The target was a DUF7683 domain-containing protein from Streptomyces, possibly a single domain of it: MFVIASYRKEADSPDGEVDVSEVGAEFFAEILGMRVEALIDVYPLNESQARSVSARTGMTFDFSTHEYFLEALAD

The starting design was a 77-residue minibinder: SPVDRNAPKFKEALIMLRGFAKRRVEKYGGIEAALKDPEFREAVEGMLEKLRAIYGFTDEEVEALKERMIEVLREEQ

Predicted complex (target, then binder):
């Protein structure tokens, strides 16, 4: 399962969570530069990675107000 | 406190730890139930050691991360 959690800057809890599991693990492994089997934790997304996610999913990102984290759930 | 909870590395690690724990807490029905399970506690300690290695945290900072993560999850319930 993959979720992108959205955090306002200075916040300790997210103000949005989007399930992105349909995209598939191979996509996230590629944009993070990781092996698929290593995707078991939480990873910050930068603007370049977010553009790739936006192109694939239509999700919008605003780094002027938020930070974004990919949460990968271990099986 | 010798711990700077406003440091960027602390905030980033807290978000990572909270996200890790949140996905597991859902399996237990809440943070209090999760904290009673040795497997959950072991998983959290493993994640804390990973964050220590990545960010160079002291013992005091690791304890502060754990305490703050629990507090955050309690507030979200």
């Amino acid at each position: 399962m993959f979720v992108i959690a959205s955090y306002r800057k200075e916040a300790d809890s997210p103000d949005g969570e989007v399930d992105v599991s349909e995209v598939g693990a191979e996509f996230f492994a590629e944009i993070l530069g990781m092996r698929v089997e290593a995707l078991i934790d939480v990873y910050p997304l930068n603007e370049s990675q977010a553009r790739s996610v936006s192109a694939r999913t239509g999700m919008t990102f605003d780094f002027s107000t938020h930070e974004y984290f990919l949460e990968a759930l271990a099986d | 406190s010798p711990v700077d909870r406003n440091a960027p590395k602390f905030k980033e690690a807290l978000i990572m730890l909270r996200g890790f724990a949140k996905r597991r807490v859902e399996k237990y029905g809440g943070i209090e139930a999760a904290l009673k399970d040795p497997e959950f506690r072991e998983a959290v300690e493993g994640m804390l050691e990973k964050l220590r290695a990545i960010y160079g945290f002291t013992d005091e900072e690791v304890e502060a991360l754990k305490e703050r993560m629990i507090e955050v999850l309690r507030e979200e319930q």

All structures and outcomes here came from computational predictions, not from measurements.

The first candidate carried I15->V/F20->W/M47->R in binder helices 1 and 3, and it outperformed the start in silico. Valine kept isoleucine's packing against target Y7 and F69, and tryptophan, like phenylalanine, only grazed the target. Arginine turned a marginal contact with target D41 into a salt bridge, a plausible but unisolated contribution. This became the parent sequence, the best so far and the basis for further replacements.

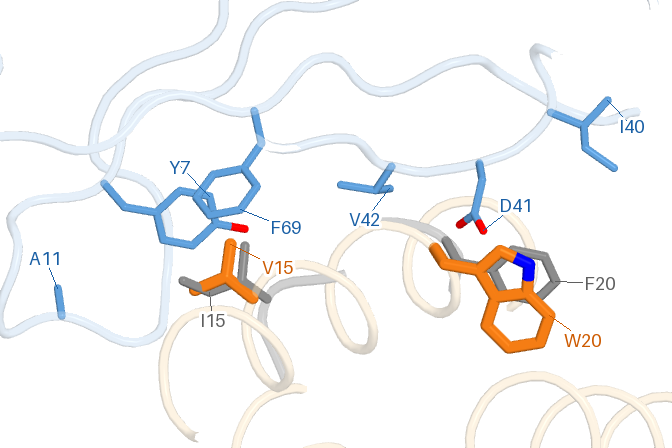
I15->V/F20->W near target Y7, F69, D41 and V42, with old side chains gray, new ones orange and target residues blue. Here and below, any dashes link polar atoms that lie close in one sampled model; the text follows the consensus of the predictions, so the two can differ.

With R47->K in helix 3, the modelled interface improved greatly. Lysine kept the salt bridge to target D41 without arginine's packing. Elsewhere, binder R18 regained a bridge to target E17, and binder R23 settled against target V3 and E71, so the benefit may have been indirect. K47 was carried forward.

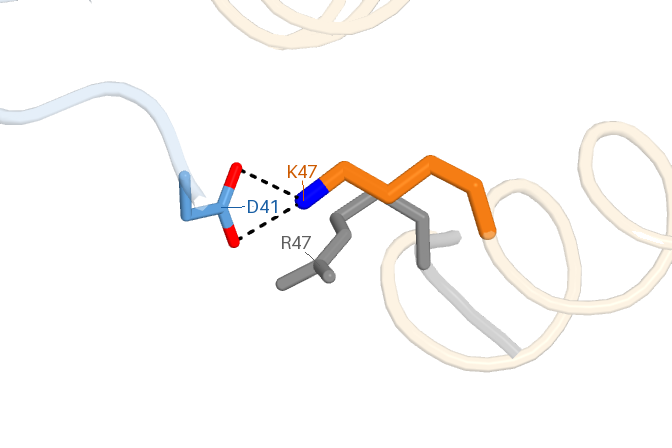
R47->K beside target D41.

Restoring isoleucine in helix 1, V15->I, sent computed binding sharply down. Both side chains lay against target Y7 and F69, so the local contacts offered no explanation. Binder K11 and R23 did lose salt bridges to target D12 and E17, respectively, perhaps because the extra bulk nudged the helix.

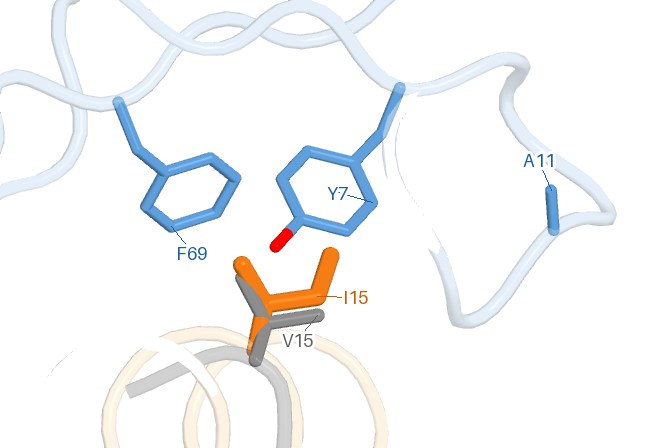
V15->I near target Y7, A11 and F69.

The helix 1 replacement R23->Y underperformed badly in silico. Arginine had paired with target E17 and E71 while resting against V3 and L73. Tyrosine instead met target P44 and F69 in a different binding pose, suggesting that the positive charge had helped position the binder.

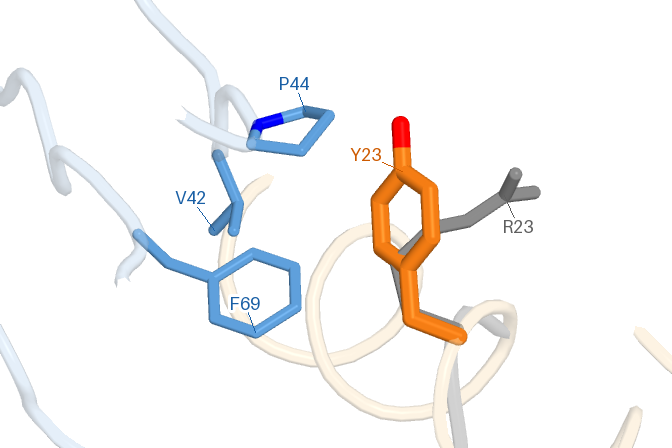
R23->Y with target V42, P44 and F69, the old binder laid onto the new pose.

W20->F/D59->E/V72->I was predicted to boost binding. Phenylalanine packed against target D41, which tryptophan had only brushed. In helix 4, isoleucine extended valine's contact with target D12 to S13, while position 59 had no lasting contact either way. Closer packing may have helped, though no replacement was tested alone. All three entered the parent sequence.

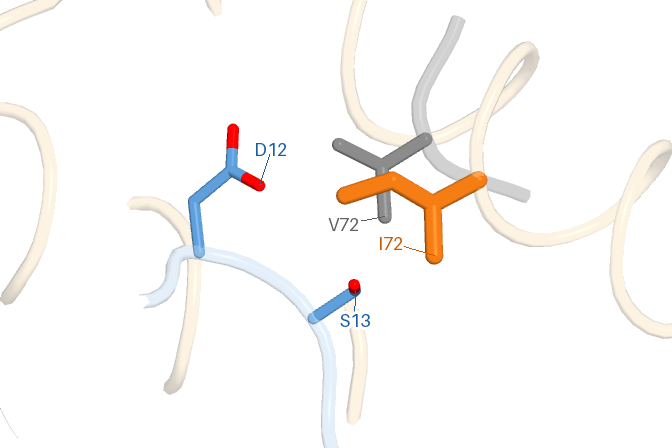
V72->I beside target D12 and S13.

The modelled interface deteriorated with V15->R/K47->M/I72->V. R15 retained the aromatic contacts, hydrogen-bonded to the target backbone at R8, K9 and A11, and paired with target E67. However, methionine could not form the salt bridge to target D41, which binder K50 took up, and valine no longer reached target S13. Those losses, or the cost of confining arginine, may have outweighed the new bonds.

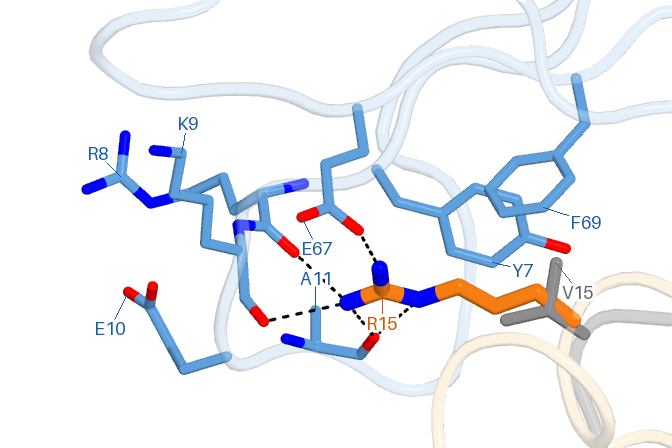
V15->R among target Y7, R8, K9, A11, E67 and F69.

F20->N, in helix 1, was predicted to diminish binding greatly. Ring packing against target D41 gave way to a hydrogen bond, and binder M16 and R23 each lost some packing. A small polar side chain apparently could not supply the ring's support.

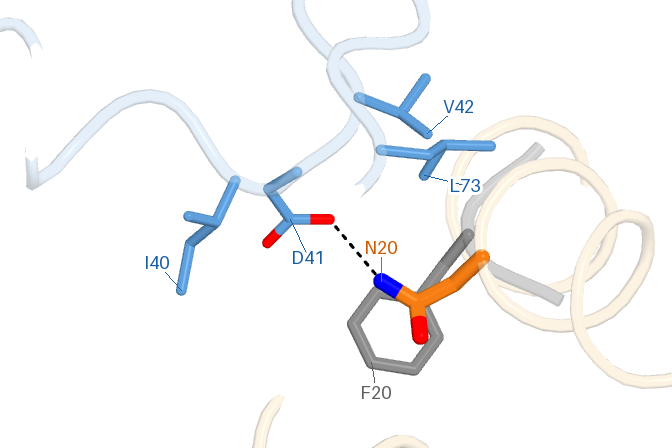
F20->N near target I40, D41, V42 and L73.

Computed binding fell steeply for R18->K/R23->M/E76->R. Both helix 1 arginines had formed salt bridges with target E17 and E71. Lysine instead hydrogen-bonded to target Y7 and the D12 backbone, while methionine lay against target D41 and L73. In helix 4, R76 traded a nearby like charge for a hydrogen bond to target S13, probably too little to offset leaving the glutamates unpaired.

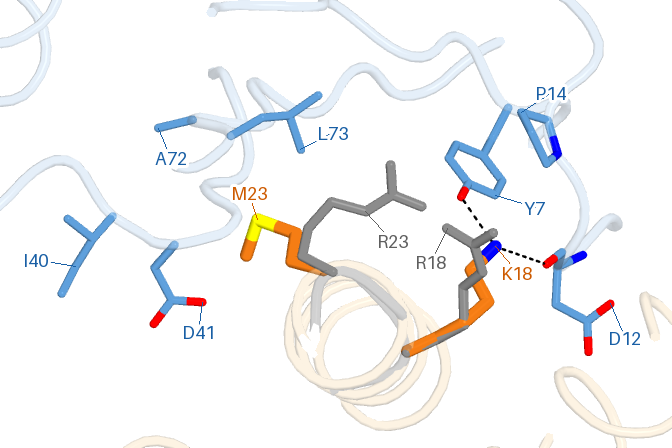
R18->K/R23->M with target Y7, D12, P14, D41 and L73, the old binder laid onto the new pose.

The candidate K11->R/F20->Y/R24->M, all in helix 1, fell far short of the parent sequence in silico. Arginine preserved lysine's salt bridge to target E67, but tyrosine only skimmed target D41. Methionine lost R24's hydrogen bond to the target I40 backbone and most of its contact with L73. The loosening at positions 20 and 24 offered a possible explanation.

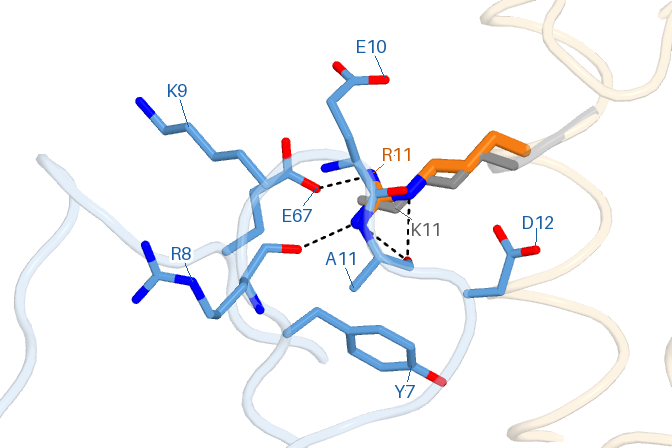
K11->R near target R8, K9, E10, A11, D12 and E67.

With R23->Y/R68->K/I72->R, the modelled interface deteriorated severely. In helix 4, K68 kept the salt bridge to target D12 and R72 added another. Tyrosine reached target L73 and A74 but gave up the bridges to E17 and E71. That loss was the likeliest cause, since R23->Y had also fared poorly alone.

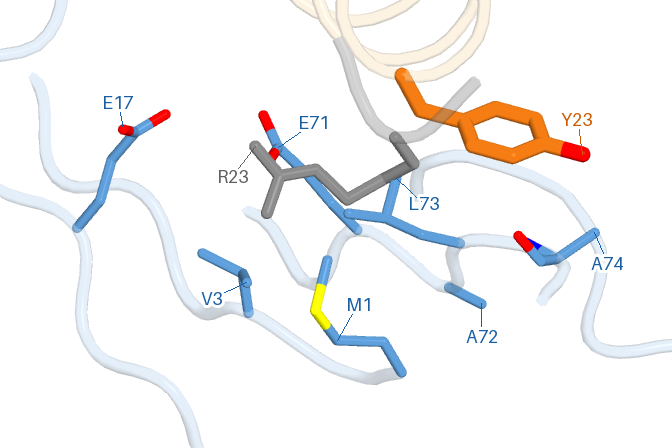
R23->Y among target M1, V3, E17, E71, L73 and A74.

K11->E/V15->E/R68->N was predicted to diminish binding drastically. The binder could not be placed reliably, leaving its new contacts unknown. Binder K11 and R68 had paired with target E67 and D12, respectively, and V15 had covered target Y7 and F69. Removing positive charges and adding negative ones plausibly made this acidic surface repel the binder.

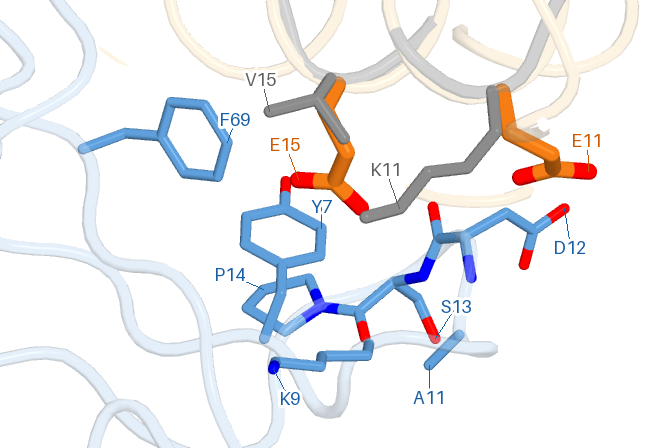
K11->E/V15->E laid onto the parent sequence's pose, near target Y7, K9, D12 and F69.

For K11->T/R24->V/E26->W, along helix 1, computed binding dropped a long way. No dependable pose emerged. Threonine and valine were probably too short to reproduce the bonds from K11 and R24 to the target backbone. The effect of tryptophan, where glutamate had touched target M1, could not be separated out.

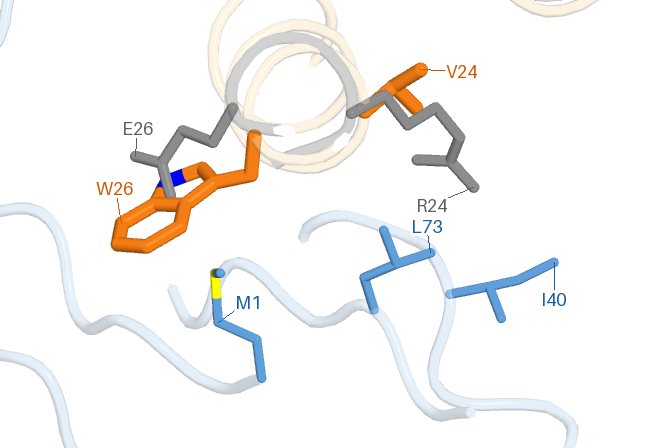
R24->V/E26->W laid onto the parent sequence's pose, near target M1, I40 and L73.

K22->I/R23->K/R68->H heavily underperformed in silico. Its placement was uncertain too. K22 had hardly engaged the target, whereas R23 and R68 had both made salt bridges. Lysine may have been unable to span target E17 and E71 as arginine's broad head did, and mostly neutral histidine was likely a poorer partner for target D12.

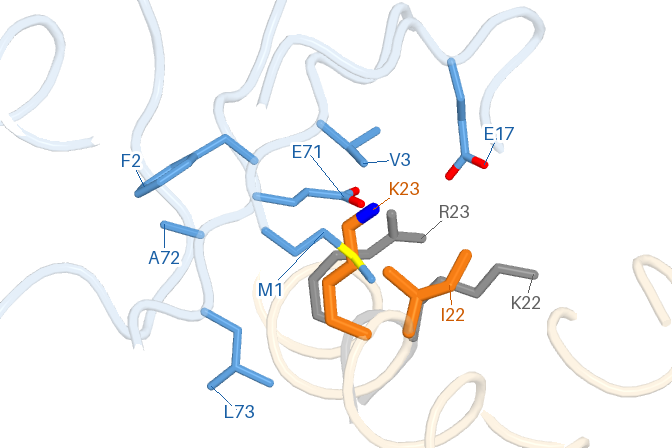
K22->I/R23->K laid onto the parent sequence's pose, near target M1, V3, E17, E71 and L73.

The helix 1 replacements L14->Y/R18->A/R24->I made the modelled interface much worse. Tyrosine only grazed target D12, where leucine had packed. Alanine lost the bridges to target E17 and E71, and isoleucine lost hold of target I40 and L73. The pose shifted and binder R23 also parted from target E17, suggesting that these anchors supported one another.

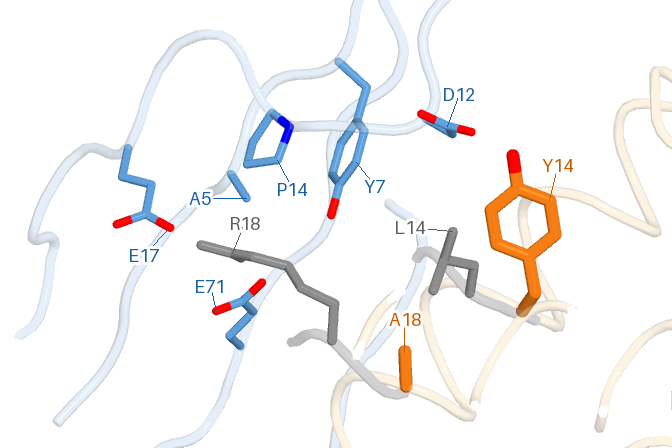
L14->Y/R18->A near target Y7, D12, P14, E17 and E71.

V15->I, now on the parent sequence containing F20, E59 and I72, left computed binding essentially unchanged. Either side chain rested against target Y7 and F69. The earlier penalty therefore seemed to depend on the surrounding sequence. Valine was retained.

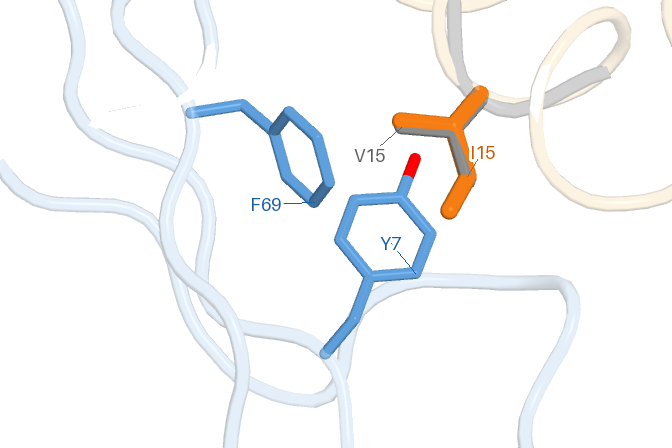
V15->I against target Y7 and F69.

The single replacement K11->D was predicted to diminish binding severely. No trustworthy pose remained. From helix 1, lysine had hydrogen-bonded to the target K9 backbone, lain along D12 and paired with E67. Short, negative aspartate presumably both lacked that reach and repelled the target's acids.

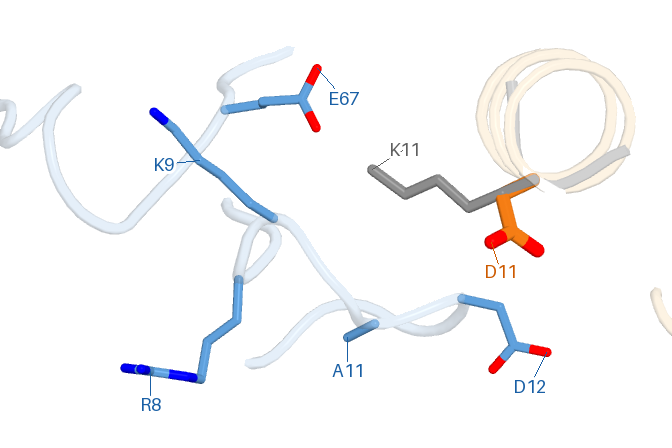
K11->D laid onto the parent sequence's pose, near target K9, D12 and E67.

Computed binding went down sharply with K22->Y in helix 1. Both side chains merely brushed target E17, so direct contacts explained little. Binder R18 lost its bridge to that glutamate and binder I72 left target S13, hinting at an indirect cost, although other contacts formed.

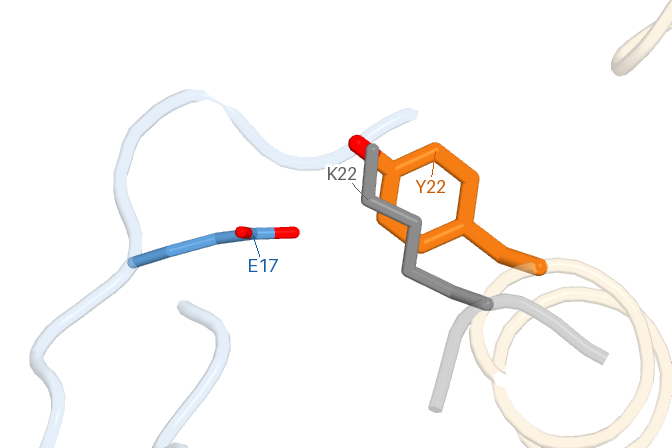
K22->Y beside target E17.

K11->F/R18->K/R24->L underperformed by a wide margin in silico. Phenylalanine packed against target Y7, E10, E67 and F69 but sacrificed lysine's polar bonds. K18 exchanged the glutamate bridges for hydrogen bonds, leucine made no stable contact, and the pose shifted. Added nonpolar contact apparently could not replace the charged anchors of helix 1.

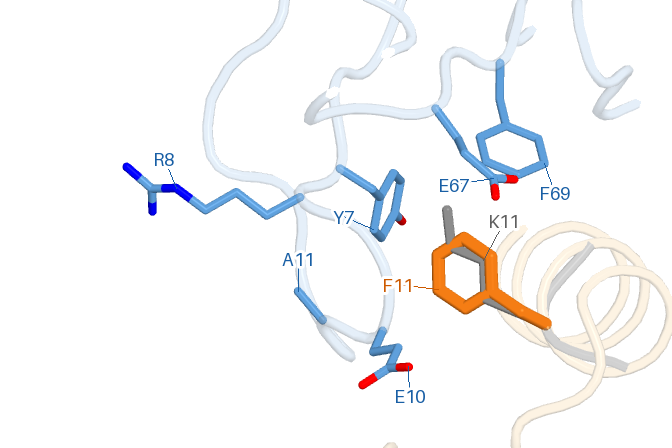
K11->F with target Y7, E10, E67 and F69, the old binder laid onto the new pose.

The best design overall was the fifth candidate, which differed from the start by I15->V/M47->K/D59->E/V72->I. It far outperformed the start in silico and had a confidently predicted interface.

Its sequence was: SPVDRNAPKFKEALVMLRGFAKRRVEKYGGIEAALKDPEFREAVEGKLEKLRAIYGFTEEEVEALKERMIEILREEQ

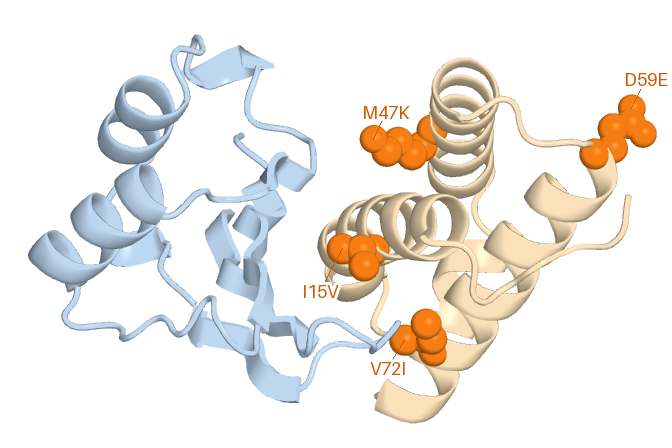
The whole final complex, with the target pale blue, the binder pale orange and side chains that differ from the start as orange spheres.

Taken together, the predictions favored a binder that met this target's acidic surface with well-placed positive charges, mostly from helix 1. Binder R18 and R23 paired with target E17 and E71, while K11 reached target E67 and the K9 backbone. Binder R24 held the target I40 backbone, K47 paired with target D41, and R68 with target D12. Single replacements supported K11, R23 and lysine over arginine at 47, whereas R18, R24 and R68 were changed only in combinations.

Between those charges, the models favored modest nonpolar side chains on the binder: valine at 15 against target Y7 and F69, methionine at 16 against target V42, P44 and F69, and phenylalanine at 20 against target D41. Isoleucine at 72, beside target D12 and S13, had less direct support. The predictions argued against an acid at binder position 11, a small polar residue at 20, tyrosine at 22 or 23, and trading the salt bridges to target E17 and E71 for extra contacts elsewhere.